# Shaping a minibinder against a sigma-70 family sigma factor

How do you cover a helical surface where greasy side chains lie right beside arginines? The nonpolar groups favor burial, but burying a charge without a partner is costly. That is the problem posed by this site on a sigma-70 family RNA polymerase sigma factor from the Bacteroidota/Chlorobiota group. Every structure and binding verdict here is computed, and none is measured.

Target sequence: MTSLTDEQLVEAYLNRGDERAFGLLVERHQERLFGYLMGMVRDRSIASDLFQETFLRAIQAMNARRGSYEQQGRWLAWVMRIARNAALDHLRSRKKWQDVSPGSDDEGPSFWDRLPDEAPDAASLLGRADLWEEVEAAIEQLPPEQREVVLMRHQSELTFREIAELTDVSINTALGRMRYALINLRKLMKPEWFTDEPASSPSRPAASQASSVS

Starting binder: MSKDRKTILNAVIQYAPTDPAAAIYLLEEYVEQIREDQPDKSDEELREEVMRDLGNEISEEDIDEALEFVKNR

Predicted structure:
Amino acid sequence: MTSLTDEQLVEAYLNRGDERAFGLLVERHQERLFGYLMGMVRDRSIASDLFQETFLRAIQAMNARRGSYEQQGRWLAWVMRIARNAALDHLRSRKKWQDVSPGSDDEGPSFWDRLPDEAPDAASLLGRADLWEEVEAAIEQLPPEQREVVLMRHQSELTFREIAELTDVSINTALGRMRYALINLRKLMKPEWFTDEPASSPSRPAASQASSVS
Amino acid sequence: MSKDRKTILNAVIQYAPTDPAAAIYLLEEYVEQIREDQPDKSDEELREEVMRDLGNEISEEDIDEALEFVKNR
């Protein structure tokens, strides 16, 4: 069974009203979008609501324009902008809903400026099948701009150009954010955890060198 | 598991054990993304685009090395 491209599915939906084509787009990209939303809001119920809102907004935008609903690029990058906007809207609204005085933070920093940088204590995340939990906890400890780039690149599979455009920075800035994110993630997931992994391929010729090897 | 399911963990393990390794990995990834997005772009056009985007931050030699590496994959 041949798989259709995103462009073919979008065309089927827009030009032929094929709602199954839209359902396939959602199914194809749901992990990319939901993983991003989870990383942004850290609440499964809220992420689920934002996920549904994202696709509702996407449907409304696509139907309102028929055809080229954006300038160019992949449908995924376009819908990610909608998802990011929905998440940011929610985060701003949640701060205002913080009961007491949530909305008084109008002059406050952006979403990313308020996020803590310090690692709260992820050292106890080991265990057998919790490697993904360790990765997620490490991502939560990243500076906000690094965390968003990591999520966009590896959860949402956006290109660095798409990330730069979405976050309104240069390619160099987007790559730099990812560079330091990888360095920080490595520090948070220290080698002791990785030294137990079987290494079929030697990373270095360990002949009679200084490094102790098996 | 498919190539598309590669995770951040694999990137961290394989490509960013140190700052220089992270920089090289990301440069190669960016070059590869441009090639995939614009497969008809000539090698010279690709180099010009990468130089325009990163030439102030990354040496010409490193850029040329990444271009050659991606070309030979």

The binder has 73 residues, so any residue numbered above 100 belongs to the target. Each round makes replacements in the incumbent, the best binder so far.

## Round 1

Ala22Gln + Glu29Tyr + Gln33Met appears detrimental to predicted binding. On binder helix 2, Tyr29 gives up a salt bridge to target Arg153 for a hydrogen bond to His154 and wider packing. Met33 loses the hydrogen bond to the Phe160 backbone, while position 22 stays marginal. The binder shifts and its Asp19 loses a salt bridge to Arg179, so the added packing probably fails to repay the polar losses.

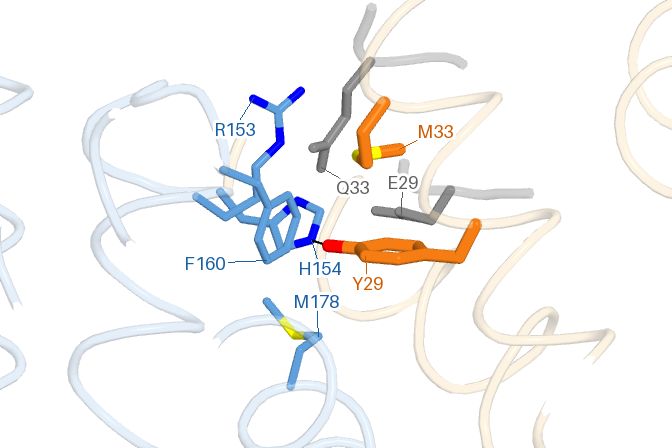
Glu29Tyr and Gln33Met near Arg153, His154 and Phe160, with old side chains gray, new ones orange and target residues blue. Dashes in these pictures mark polar contacts in a single prediction; the text follows the consensus of the predictions, so the two can differ.

## Round 2

If Ala23His + Glu29Phe + Gln33Leu is made, predicted binding is much poorer. No reliable complex emerges, leaving only the old contacts to reason from. Phe29 cannot pair with target Arg153, Leu33 has no hydrogen-bonding side chain, and His23 may crowd Arg179.

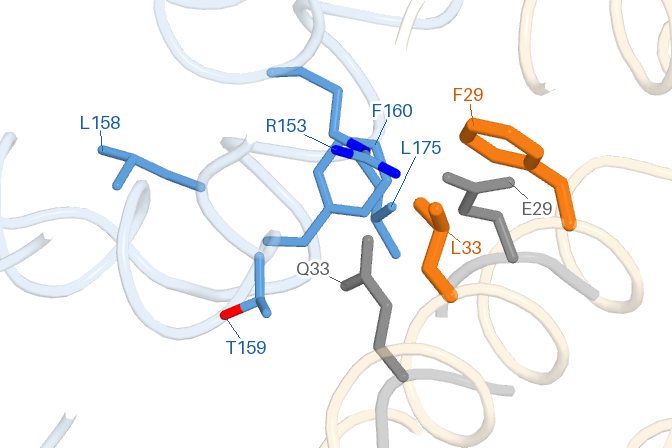
Glu29Phe and Gln33Leu overlaid on the incumbent's pose near target Arg153 and Phe160.

## Round 3

In the Leu9Trp + Val12Glu + Glu29Tyr variant, modelled binding is weaker than in the incumbent. On helix 1, Trp9 reaches beyond target Val135 into a broad patch including Trp132 and Leu185. Glu12, however, abandons Leu185 and Arg186 to hydrogen-bond with His154. The binder moves and the salt bridges to Arg153 and Arg179 disappear, which may outweigh the tryptophan's packing.

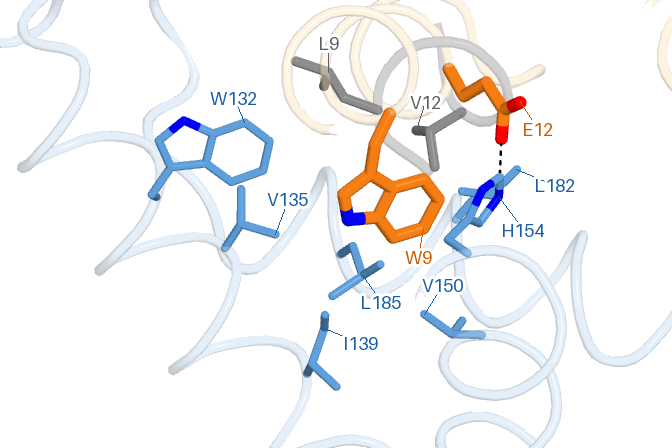
Leu9Trp and Val12Glu among target Trp132, Val135, His154 and Leu185.

## Round 4

Ile13Val + Glu29Phe + Gln33Asp appears harmful to computed binding. Asp33 takes over the salt bridge to target Arg153, and Phe29 rests on Phe160. The shorter Val13 only grazes Phe194, and binder Tyr25 and Leu26 slip off Leu182. Moving the acid is evidently not enough in this combination.

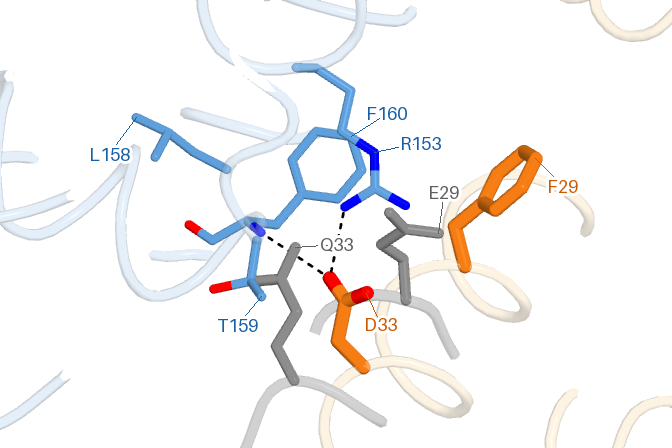
Gln33Asp and Glu29Phe beside target Arg153, Thr159 and Phe160.

## Round 5

If Arg5His + Ile8Leu is made, binding is predicted to be better. Arg5 has no stable partner, whereas His5 lies against target Trp132 and hydrogen-bonds to Gln155. Leu8 keeps the His154 contact and adds Trp132 and Val150. Binder Met1 and Asp4 also engage, suggesting that the start of helix 1 is better seated. Neither replacement can claim sole credit, and both enter the new incumbent.

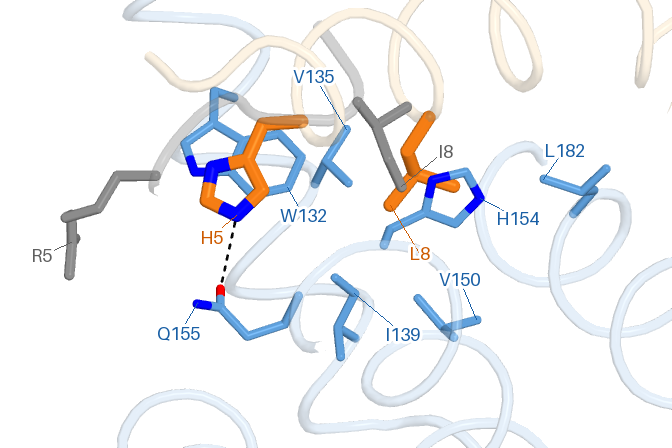
Ile8Leu and Arg5His near target Trp132, Val150, His154 and Gln155.

## Round 6

In the His5Gln + Asp19Glu variant, predicted binding is about as strong as in the incumbent. Gln5 still touches target Trp132 but loses the hydrogen bond to Gln155. The longer Glu19 keeps the Arg179 salt bridge and adds a hydrogen bond to Tyr180. These changes may cancel or may both be minor, and the incumbent stays.

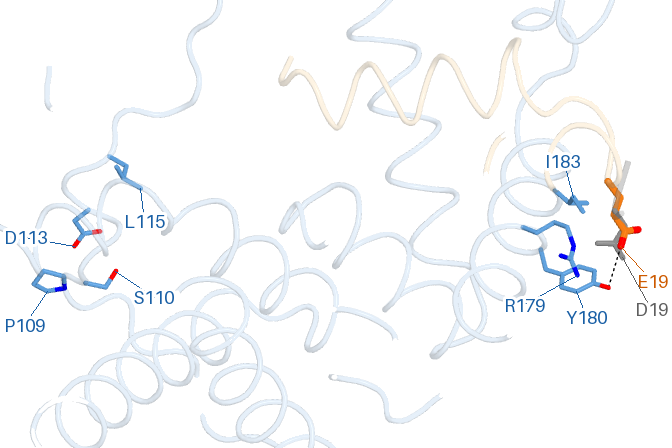
Asp19Glu beside target Arg179, Tyr180 and Ile183.

## Round 7

Leu8Ala + Tyr30Ile appears severely detrimental to predicted binding, and no trustworthy pose remains. Alanine is probably too short to span target Trp132, Val150 and His154. Isoleucine lacks the hydroxyl that lets Tyr30 hydrogen-bond to Arg161 while its ring covers Ile171 and Leu175. Either loss could be responsible.

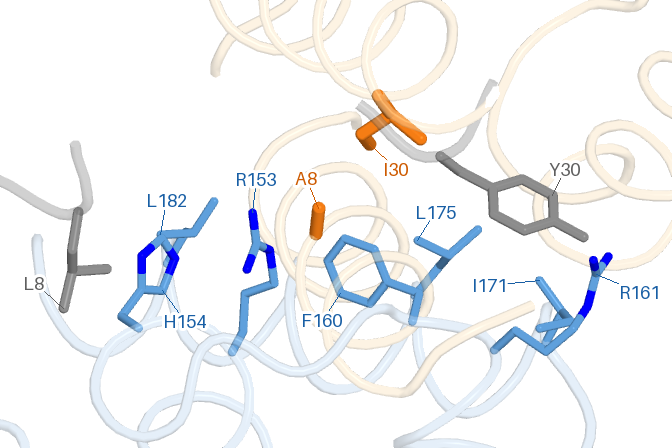
Leu8Ala and Tyr30Ile overlaid on the incumbent's pose near target His154, Arg161, Ile171 and Leu175.

## Round 8

If Asp19Thr + Glu57Gln is made, computed binding is comparable, so neither is kept. Thr19 loses the salt bridge to target Arg179, but holds that residue through its backbone and hydrogen-bonds to the Leu115 backbone. In the binder's loop, Gln57 touches Asn172 as glutamate does. Neither charge seems essential here.

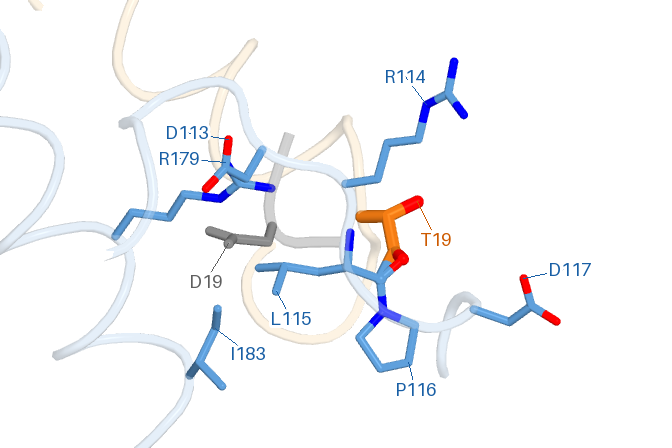
Asp19Thr near target Leu115, Arg179 and Ile183.

## Round 9

In the Leu8Phe + Glu29Gln variant, the modelled interaction is weaker than in the incumbent. Phe8 reaches further, adding target Val135, Ile139, Met178 and Leu185, but the helix shifts and binder His5 loses its bond to Gln155. Neutral Gln29 merely brushes Arg153. The missing charge is a plausible cause, though the bulky ring could contribute.

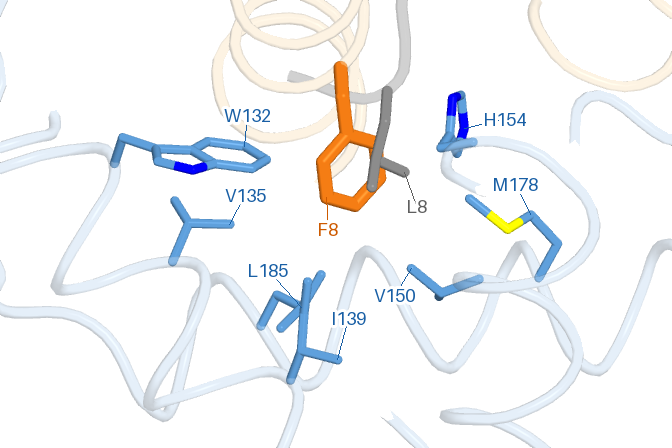
Leu8Phe among target Trp132, Val135, Ile139, Met178 and Leu185.

## Round 10

Leu8Phe + Asn10Ala + Glu29Phe appears strongly detrimental to predicted binding. Binder Asn10 has no lasting target contact to lose, so suspicion falls on extra bulk at position 8 and the loss of an acid facing Arg153. Without a credible pose, that remains a guess.

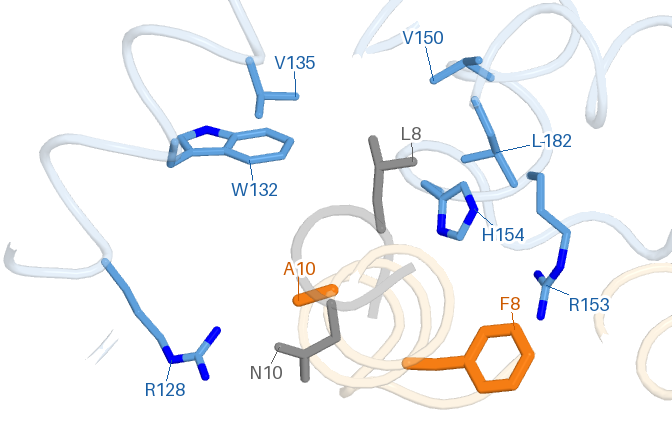
Leu8Phe and Asn10Ala overlaid on the incumbent's pose near target Trp132, Val150 and His154.

## Round 11

If His5Leu + Ala11Leu + Pro17His is made, predicted binding is similar, and the incumbent stands. Leu5 preserves packing on target Trp132, while Leu11 and His17 only skim Leu182 and Arg186, respectively. Binder Leu8 slides from Trp132 toward Leu185, and Leu9 gains Met189. Helix 1 seems able to trade one nonpolar contact for another.

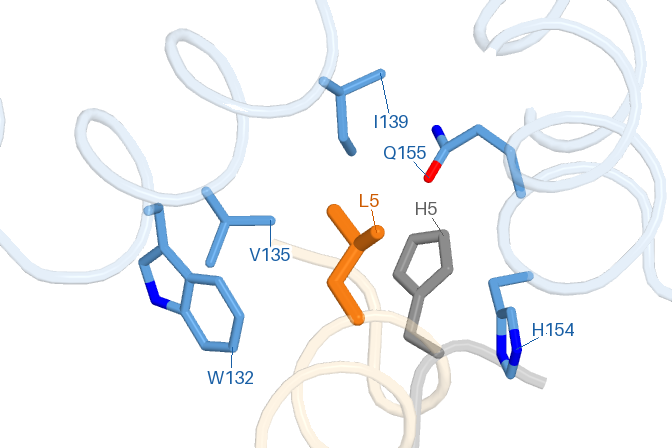
His5Leu near target Trp132, His154 and Gln155.

## Round 12

In the Gln14Asn + Pro17Glu + Gln33Glu variant, predicted binding is stronger than in the incumbent. Glu33 keeps glutamine's packing and its hydrogen bond to the target Phe160 backbone, while adding a salt bridge to Arg153 and a hydrogen bond to the Arg161 backbone. Unlike in round 4, binder Glu29 remains, so both acids engage Arg153.

Asn14 is peripheral, and Glu17 lies against Arg186 as proline does. Glu33 thus looks like the main contributor, although it is not tested alone. All three replacements carry forward.

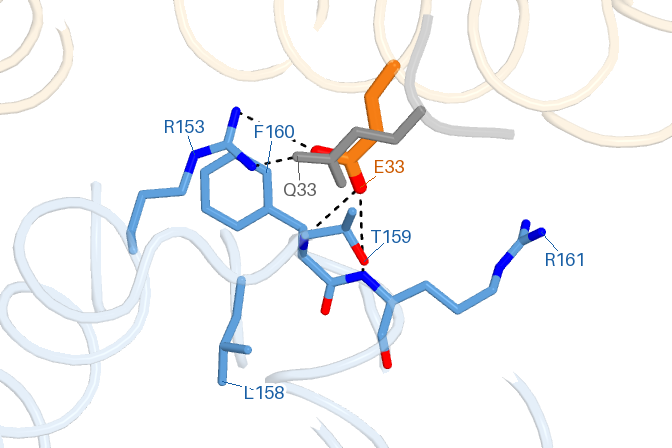
Gln33Glu beside target Arg153, Thr159, Phe160 and Arg161.

## Round 13

Leu8Arg + Tyr15Leu + Leu26Gln appears highly damaging to computed binding, with no dependable pose. Arg8 brings a charge to where leucine meets target Trp132 and His154. Gln26 puts an amide where leucine nestles among Phe160, Met178, Arg179 and Leu182. Both would probably be costly to bury, while binder Tyr15 has no regular target partner.

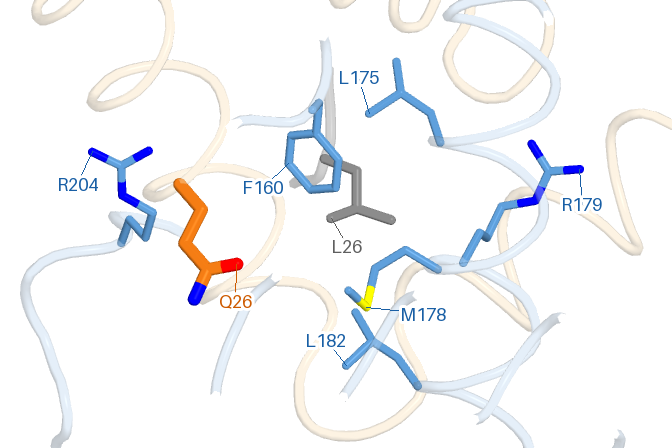
Leu26Gln overlaid on the incumbent's pose near target Phe160, Met178, Arg179 and Leu182.

## Round 14

If Asn10Glu + Ile13Gln is made, binding is expected to be comparable, leaving the incumbent in place. Position 10 still has no consistent target contact. Gln13 retains the packing on target Phe194 and the backbone hydrogen bond to Arg186, which may explain why a polar residue is tolerated.

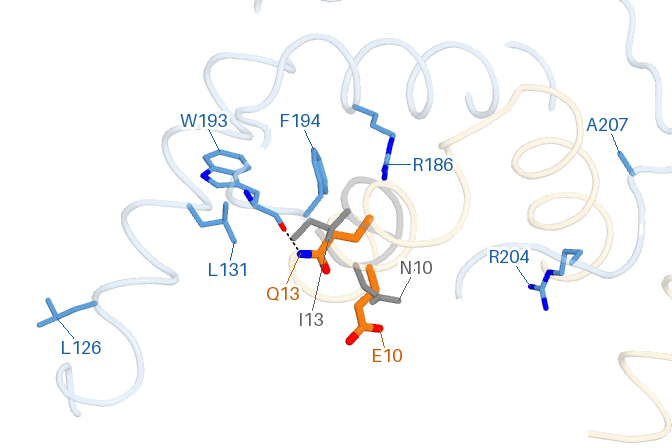
Ile13Gln and Asn10Glu near target Arg186, Trp193 and Phe194.

## Round 15

In the Tyr15Ile + Glu49Arg + Glu57Pro variant, predicted binding is far weaker than in the incumbent, and the pose is unresolved. On helix 3, Arg49 turns a salt bridge with target Arg161 into likely repulsion. Pro57 may distort the loop touching Asn172. Contacts with the target say nothing about the effect of Ile15.

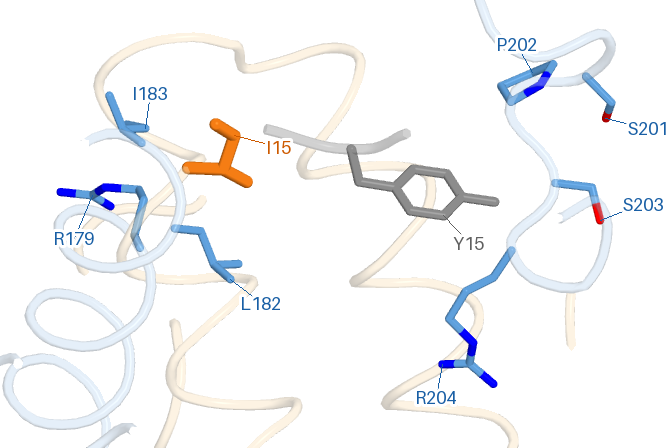
Tyr15Ile overlaid on the incumbent's pose near target Arg179, Leu182 and Ile183.

## The resulting design

The best design is the round 12 variant, Arg5His + Ile8Leu + Gln14Asn + Pro17Glu + Gln33Glu relative to the start. Its interface is modelled with confidence, and it is predicted to bind better than the starting binder.

Final binder: MSKDHKTLLNAVINYAETDPAAAIYLLEEYVEEIREDQPDKSDEELREEVMRDLGNEISEEDIDEALEFVKNR

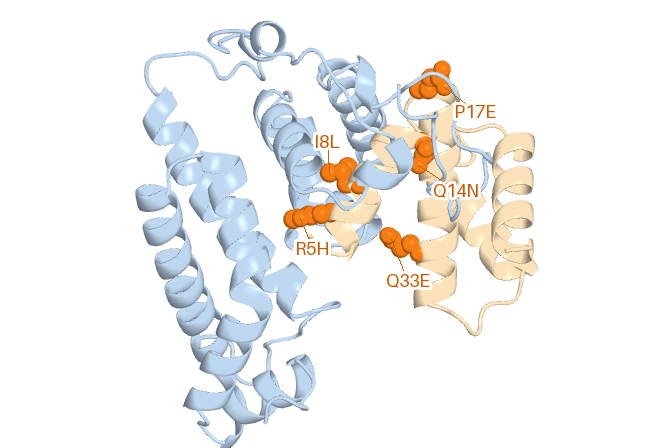
The final complex, with the target pale blue, the binder pale orange and side chains that differ from the start as orange spheres.

## What this target wants

The predictions favor nonpolar packing flanked by acids. Binder Leu8 and His5 cover target Trp132, with Leu8 also on His154. Val12 meets Leu185 and Phe194, Leu26 sits between Phe160 and Leu182, and Tyr30 covers Ile171 and Leu175 while hydrogen-bonding to Arg161.

For the charges, they favor binder Glu29 and Glu33 facing target Arg153, and Glu49 and Asp53 facing Arg161. Every variant that replaces Glu29 fares worse, though always alongside other replacements. Binder positions 5, 10, 13, 17 and 19 look more forgiving.

The models argue against giving up Glu29 for aromatic packing, moving from leucine to a tiny, bulky or charged residue at position 8, making position 26 polar, or pointing a positive charge at target Arg161. Each warning rests on combined replacements, so the share due to any one is an inference.